How does a small protein grip a surface that mixes acidic side chains, exposed backbone and oily rings? Every polar group it buries gives up water and needs a new partner, while the nonpolar patches need a close fit. That is the problem posed by this site on the gamma-glutamylcyclotransferase AIG2-like domain-containing protein from Pyrinomonas.

The target sequence: MKEHIFVYGTLRPECAPEEVKALIRGLSFVGQARVRGKLYDLGPYPGAVACDDESAEIRGDLFALPADRLRALDEYEGYDPRDERGSLFVRRRTIATLDDGQRIECWIYFYNGRVDAARLIPGGDYLDYLREKAGRR

The starting minibinder, 76 residues long: GDPRAERAKREIDALGRRYEAGEITEEEARRAIRKVIRDAMRYLADRYTPEEQRRYFDQFAAVAARYGLYMSPPGA

Predicted starting complex, target first:
């Protein structure tokens, strides 16, 4: 049975380092999408946080994948389902809205650390954020 | 620096030496080092600013790089 994963940071193909390319190789791209939440600049990477604000969205890509590929992604992101408190990211269910309005239930990695000192990424779009940072440098 | 971050660097260095000695494969070394880094970053996540976390991550990655092991950050 196929699962779905929403990726918003360095798992996105455009910014994937070589190590990440192996993780996402062969996944089926479904489309660009958005998920409810806030996206923060955590220094070396971004992180999504769940929130009740219906206007807050994160932009990213939705992929379909076999369920057995989730273990490798969990390991890469530092999610241990037997020790969620000790995990850097935690994998949760959410709903992605595709550009055509289709809604698909999927997995997302939420950041499990504090964000009170982190900069909110405008519009929840990490790729645009990286372009803005590069242009300012 | 932070004693927990110093411990992580020593653990990465020890794994790098085992890889260099042929005791573990590249894949085994990467997997183990990734776990050390993820656990250390989890500790740092509640205690340091994003700028400080970037500097610590760079230090961890630099230790692994001494052995030709180039570690990527997480980032979902």
């Amino acid at each position: 049975m196929k699962e779905h994963i929403f990726v918003y940071g360095t798992l996105r193909p455009e910014c994937a380092p070589e190590e990440v390319k192996a993780l996402i190789r062969g996944l089926s791209f479904v489309g660009q999408a958005r998920v409810r939440g806030k996206l923060y600049d955590l220094g070396p990477y971004p992180g999504a946080v769940a929130c009740d604000d219906e206007s807050a969205e994160i932009r990213g890509d939705l992929f379909a994948l076999p369920a057995d590929r989730l273990r490798a992604l969990d390991e890469y992101e530092g999610y241990d389902p037997r020790d969620e408190r000790g995990s850097l990211f935690v994998r949760r269910r959410t709903i992605a809205t595709l550009d055509d309005g289709q809604r698909i239930e999927c997995w997302i990695y939420f950041y499990n650390g504090r964000v009170d000192a982190a900069r909110l990424i405008p519009g929840g779009d990490y790729l645009d954020y990286l372009r803005e940072k590069a242009g300012r440098r | 620096g932070d004693p927990r971050a110093e411990r992580a660097k020593r653990e990465i260095d020890a794994l790098g030496r085992r890889y260099e000695a042929g005791e573990i494969t590249e894949e085994e070394a990467r997997r183990a080092i990734r776990k050390v880094i993820r656990d250390a970053m989890r500790y740092l996540a509640d205690r340091y600013t994003p700028e400080e976390q970037r500097r610590y991550f760079d230090q961890f990655a630099a230790v692994a790089a001494r052995y030709g092991l180039y570690m990527s950050p997480p980032g979902a």

Nothing here is measured by experiment; all structures and binding effects are computed predictions.

The binder meets the target with its second helix, its third helix and a tail that ends at Ala76. Each variant is made from the running best, initially this starting design, and compared with it. Replacements always refer to the binder.

What's the binding verdict on R42F with P50V?

Prediction: Unfavorable, with much weaker binding. On the binder's second helix, Arg42 hydrogen-bonds to the backbone of target Arg85, Ser87 and Asn112. Phenylalanine covers that patch but cannot donate those bonds. On the third helix, valine keeps proline's contacts with target Leu42 and Ala118 but loses Ala117. Either replacement could contribute.

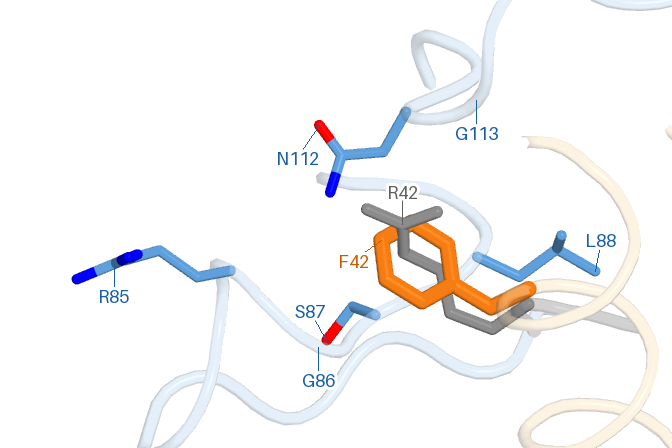
R42F beside target Arg85, Ser87 and Asn112, with the old side chain gray, the new one orange and target residues blue. The close-ups each come from a single predicted structure, whose polar contacts are dashed; the description keeps to bonds found in a majority of the models.

Plainly, do R42E, R54Q and F57H together help or harm binding?

Prediction: They harm it greatly. The original residues hydrogen-bond to the target backbone around Ser87 and at Gly43, and rest against target Pro44. The variant cannot be placed reliably on the target, so we have no new contacts to explain the result.

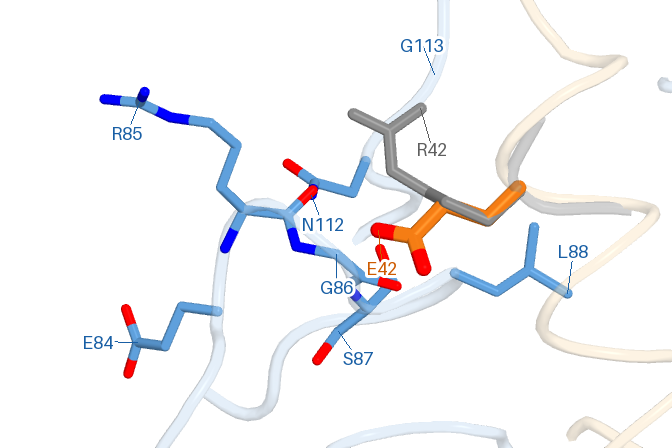
R42E, with the variant laid onto the earlier design's pose, near target Glu84, Arg85 and Ser87.

Does the variant with A45L and R54Q bind less or more avidly than the running best?

Prediction: Far less avidly. Leucine on the second helix keeps alanine's contact with target Tyr111 and reaches target Tyr45, while binder Met41 loses both that tyrosine and target Leu88. The larger side chain may be displacing its neighbor. Binder Gln54 also lacks arginine's bond to target Gly43, so the cause is not isolated.

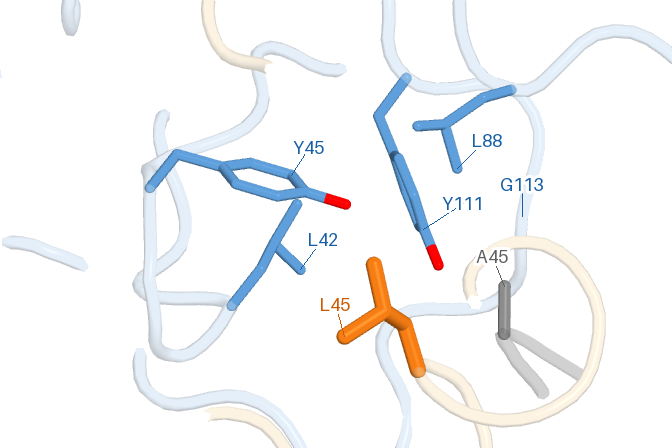
A45L among target Tyr45, Leu88 and Tyr111.

Is the variant with R31K and A76E predicted to bind more strongly?

Prediction: No, it appears to bind much more weakly. Lysine on the second helix loses arginine's salt bridge to target Glu75. At the tail's tip, glutamate adds hydrogen bonds to the target backbone but brings its negative charge close to target Glu77. Repulsion and the cost of burying a charge may outweigh those bonds.

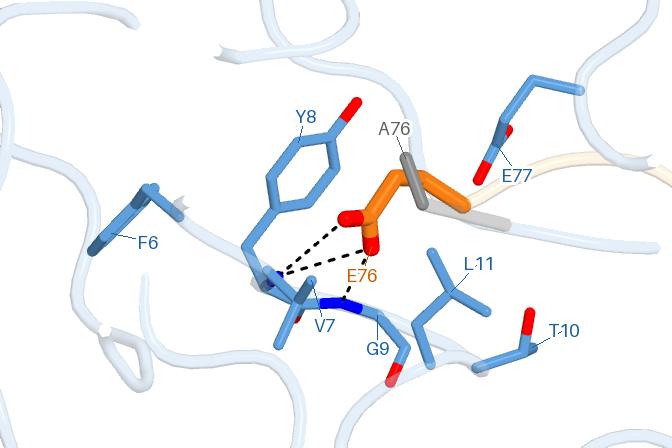
A76E beside target Tyr8, Gly9, Leu11 and Glu77.

What's the verdict on R34P, P50K and F57Y?

Prediction: Unfavorable, with far weaker binding. Binder Lys50 gains a salt bridge to target Asp41 but gives up target Ala117 and Ala118, while Tyr57 stays against target Pro44. Replacing binder Arg34 removes its salt bridge to target Glu19 and its contact with target Tyr76. Proline, which lacks a backbone amide hydrogen, may also disturb the second helix.

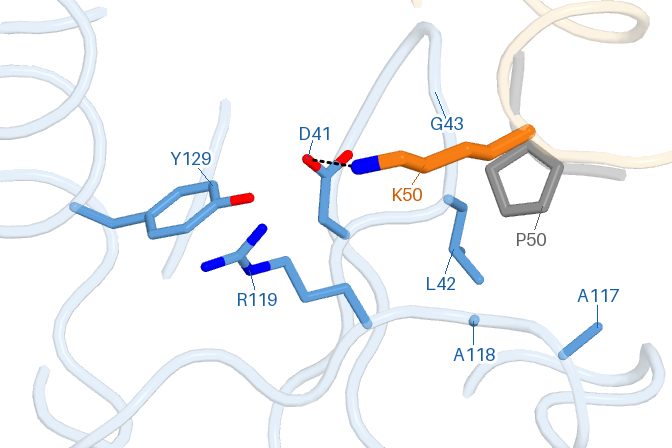
P50K near target Asp41, Leu42, Ala117 and Ala118.

Do R54V and P73L help or harm?

Prediction: They harm binding. Valine still lies against target Gly43 and Pro44, without arginine's hydrogen bond. In the tail, leucine gives up proline's contacts with target Pro44 and Tyr76 and only grazes Thr10. Binder Ser72 and Pro74 lose contacts too, suggesting that the rigid proline helps hold the tail in shape.

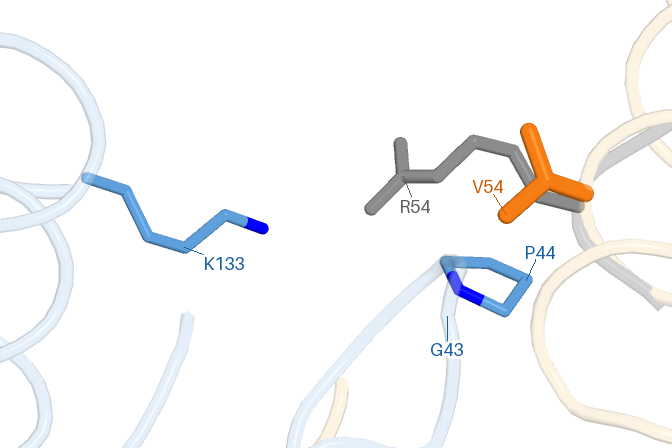
R54V near target Gly43, Pro44 and Lys133.

Would you expect Q53L, R54Q and Y70H to make binding less or more avid?

Prediction: More avid. Binder Gln54 stays against target Gly43 and Pro44, giving up a hydrogen bond but removing a positive charge near target Lys133. Positions 53 and 70 only brush the target before and after. Relief of repulsion is plausible, though R54Q also appears in two much weaker variants and cannot take sole credit. All three replacements carry forward into the new running best.

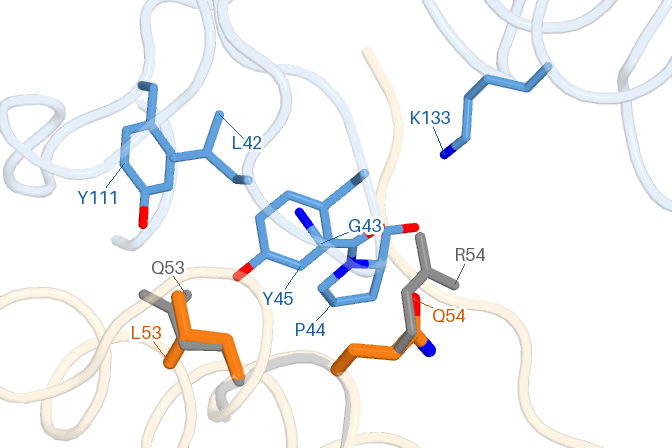
R54Q and Q53L near target Leu42, Gly43, Pro44 and Lys133.

Should A45K, H70R and A76G together strengthen binding?

Prediction: No, it appears much weaker. Binder Lys45 makes fuller contact than alanine, against target Leu88, Tyr111 and Gly113, but nearby binder Arg42 trades its usual backbone bonds for one to target Gly86. Arg70 remains at the binder's fringe. Glycine keeps the tail tip's backbone bonds while losing its packing against target Tyr8 and Phe89. Crowding on the helix and a looser tail could both matter.

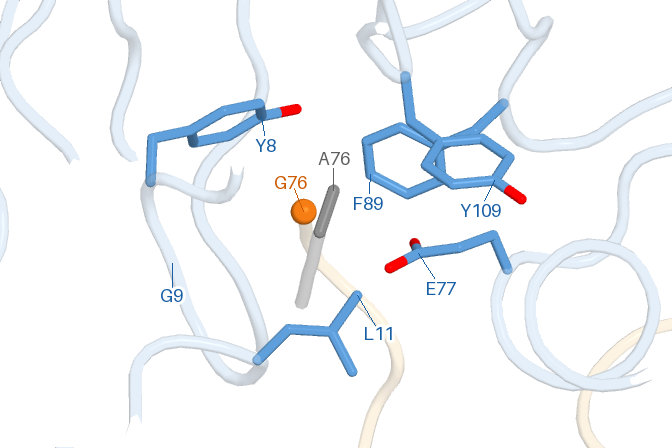
A76G among target Tyr8, Gly9, Glu77 and Phe89.

What's the binding verdict on R38F with L53R?

Prediction: Unfavorable, with weaker binding. On the second helix, phenylalanine exchanges arginine's bond to the backbone of target Tyr76 for broader packing that reaches Leu88. Binder Arg53 gains a bond to the backbone of target Leu42, which leucine only brushes. Meanwhile binder Met41 shifts from target Tyr45 and Leu88 to Pro44, so the gains may come at the expense of better contacts.

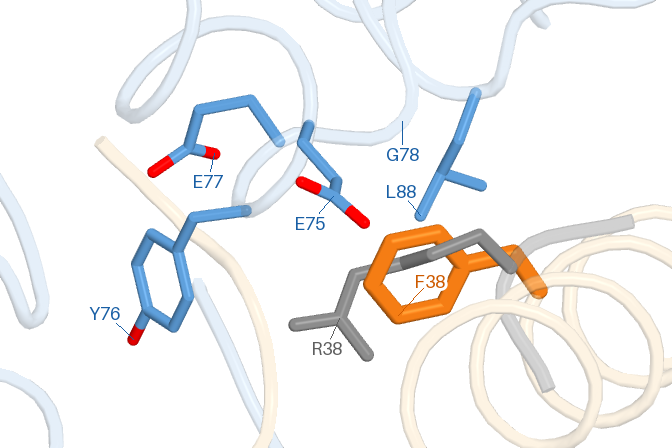
R38F beside target Tyr76, Glu77, Gly78 and Leu88.

Put simply, does pairing R42E with G75A help or harm?

Prediction: It harms binding. Glutamate cannot donate arginine's hydrogen bonds and retains only contact with target Leu88. In the tail, alanine touches target Thr10 and Leu11 but loses glycine's backbone bonds to Thr10 and Glu77. Even a methyl group may shift the chain here, though the two effects cannot be separated.

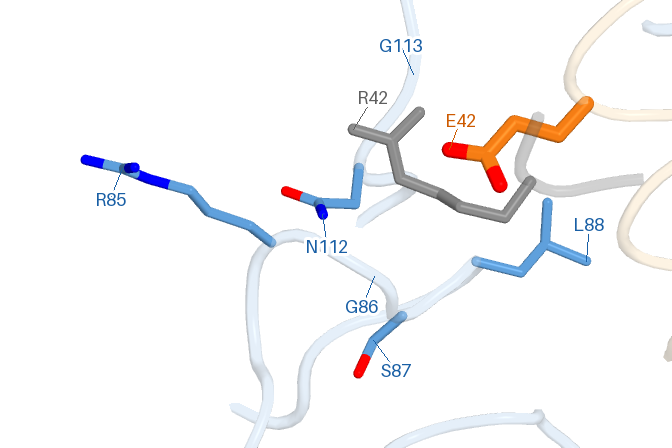
R42E near target Arg85, Ser87, Leu88 and Asn112.

Does the variant with D39K and F57W bind less or more avidly than the running best?

Prediction: More avidly. On the second helix, Asp39 hardly reaches the target, whereas lysine forms a salt bridge with target Asp83 and a hydrogen bond to the backbone of Gly86. A longer, positive side chain seems to suit this acidic spot. Tryptophan rests on target Pro44 as phenylalanine does, and the tail gains bonds to target Thr10. Neither replacement is tested alone, and both join the running best.

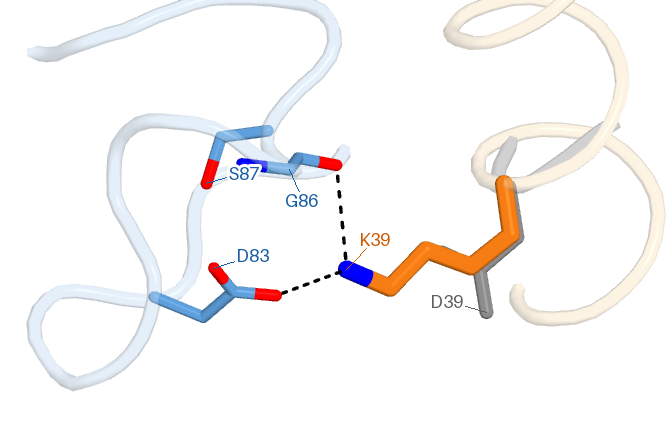
D39K beside target Asp83, Gly86 and Ser87.

Is the variant with R34Q, L53F and A76E predicted to bind more strongly?

Prediction: No, it appears to bind far more weakly. Binder Gln34 swaps the salt bridge with target Glu19 for a bond to the backbone of Glu75, and binder Phe53 gains packing against target Pro44 and Tyr45. Glutamate at the tail's tip again sits close to target Glu77, adding to the suspicion that like charges are costly here.

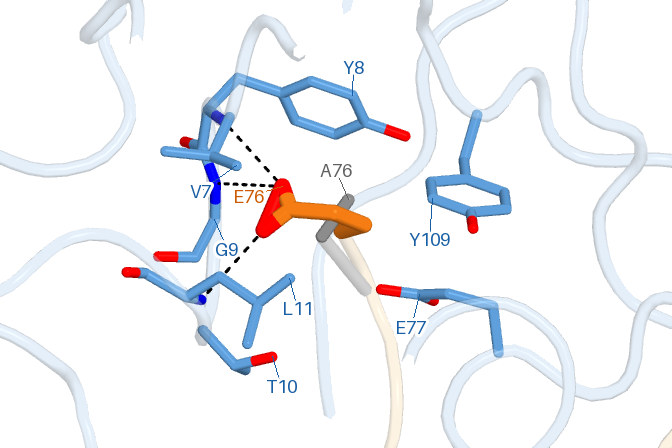
A76E among target Val7, Leu11, Glu77 and Tyr109.

What's the verdict on R42L with S72G?

Prediction: Indifferent, with no real change. Leucine covers target Gly86, Ser87 and Leu88 without arginine's hydrogen bonds. In the tail, glycine loses serine's side-chain bond to target Glu19 but keeps the backbone bond and adds another to target Tyr76. Binder Arg42 is therefore replaceable in this setting, perhaps because leucine fits well or glycine compensates. The running best stays as it is.

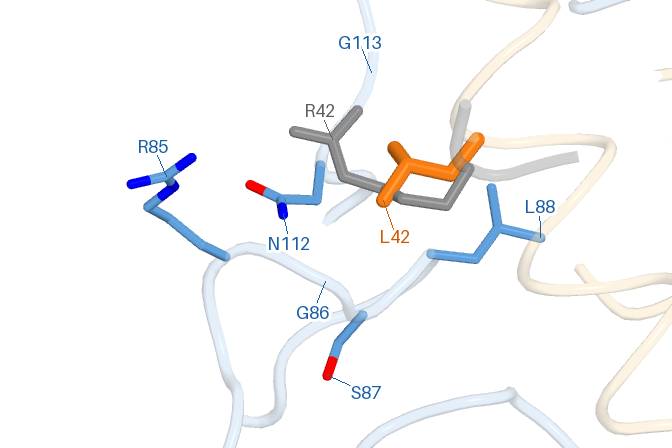
R42L beside target Gly86, Ser87 and Leu88.

Do R34Q, L53V and A76I help or harm binding?

Prediction: Neither, really. Binder Gln34 again lacks the bridge to target Glu19, and Val53 settles against target Pro44. Isoleucine keeps most of alanine's backbone bonds and nestles among target Val7, Leu11 and Tyr109. The much weaker R34Q, L53F, A76E variant differs only at positions 53 and 76, which fits a pocket that accepts bulk better than charge, although position 53 could also matter. Nothing carries forward.

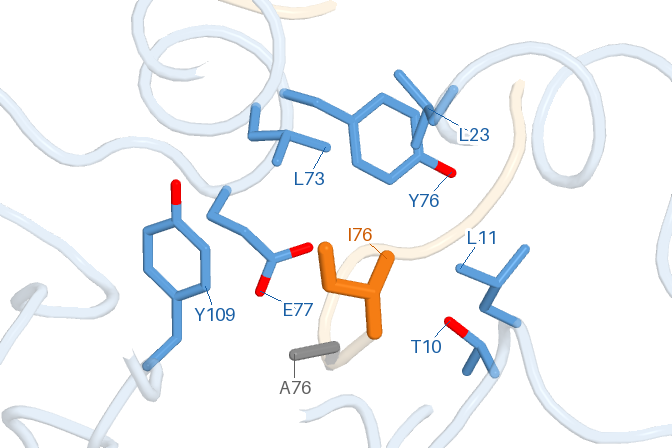
A76I among target Leu11, Tyr76, Glu77 and Tyr109.

With R38H and R42Y, is binding less or more avid?

Prediction: Less avid. Histidine preserves the bond to the backbone of target Tyr76, while tyrosine keeps the bond to target Arg85 but not those to Ser87 and Asn112. Both rings touch target Leu88, and binder Met41 loses its contact there. Competition for that surface is one possible explanation.

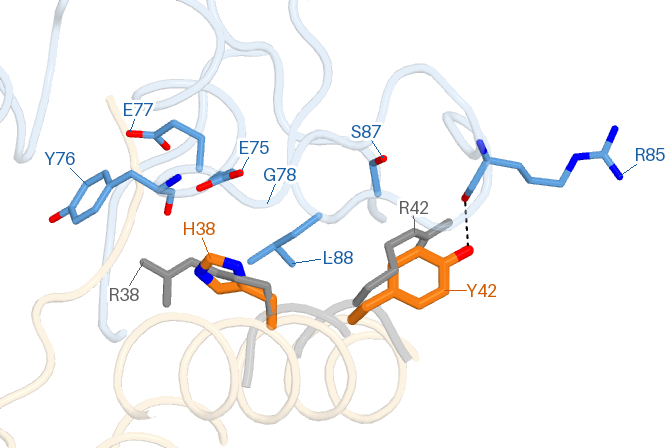
R42Y and R38H near target Tyr76, Arg85, Ser87 and Leu88.

Should A45S, D46V and P74S give stronger binding?

Prediction: No, it appears much weaker. Position 45 stays marginal, but valine loses aspartate's hydrogen bond to the backbone of target Arg114. In the tail, serine bonds to target Thr10 and Tyr76 while abandoning proline's packing against Tyr45 and Phe89. A small hydroxyl group may be poor compensation for a rigid ring seated against aromatic side chains.

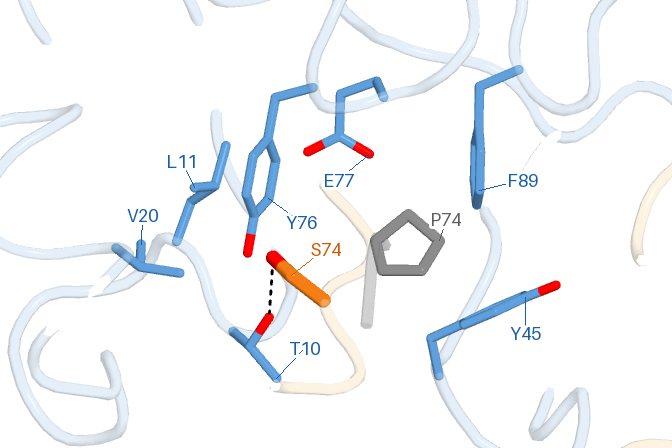
P74S among target Thr10, Tyr45, Tyr76 and Phe89.

What's the binding verdict on K39L, R42V and D46W?

Prediction: Unfavorable, with far weaker binding. Leucine loses lysine's links to target Asp83 and Gly86, and valine touches target Gly86 through Leu88 without arginine's hydrogen bonds. Tryptophan spreads over target Asn112 through Arg114, bonding to the backbone of the former instead of the latter. Added nonpolar surface apparently fails to repay the combined polar losses along the second helix.

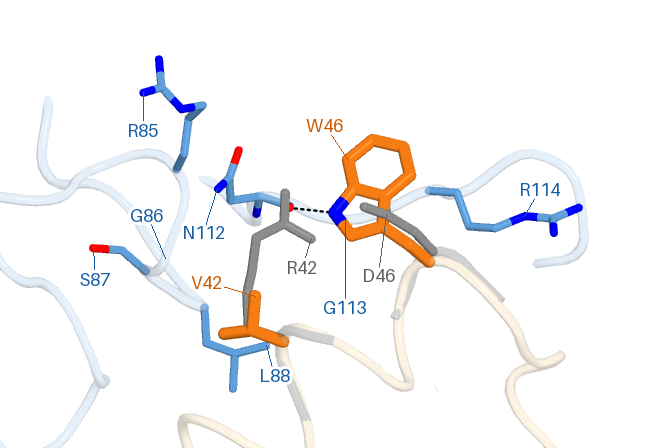
R42V and D46W near target Ser87, Leu88, Asn112 and Arg114.

The best design overall carries D39K, Q53L, R54Q, F57W and Y70H. It is predicted to bind far better than the start, with a confidently modelled interface.

Its sequence: GDPRAERAKREIDALGRRYEAGEITEEEARRAIRKVIRKAMRYLADRYTPEELQRYWDQFAAVAARYGLHMSPPGA

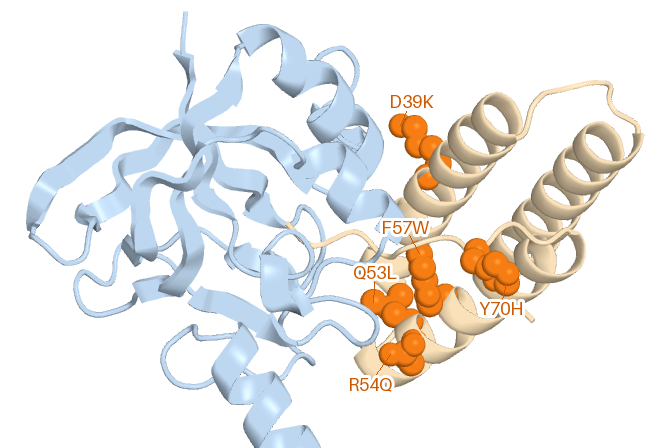
The whole final complex, with the target pale blue, the binder pale orange and side chains that differ from the start as orange spheres.

So what does this target want? The predictions favor a second helix with long, positive side chains: Arg30 and Arg34 facing target Glu19, Arg31 facing target Glu75, and Lys39 facing target Asp83. Binder Arg38, Arg42 and Asp46 hydrogen-bond to target backbone, although leucine at 42, like glutamine at 34, is tolerated in one combination. A small residue at 45 seems to leave Met41 room to reach target Tyr45 and Leu88.

On the third helix, they favor uncharged residues, with Pro50 against target Leu42, and Gln54 and Trp57 against target Pro44. In the tail, they favor Pro73, Pro74 and Gly75, whose backbone groups find target partners, followed by a nonpolar alanine or isoleucine at 76.

They disfavor variants that put an acid near target Glu77, place proline at binder position 34, crowd target Leu88 or remove the tail's prolines. Because every variant combines replacements, each of these preferences remains an inference.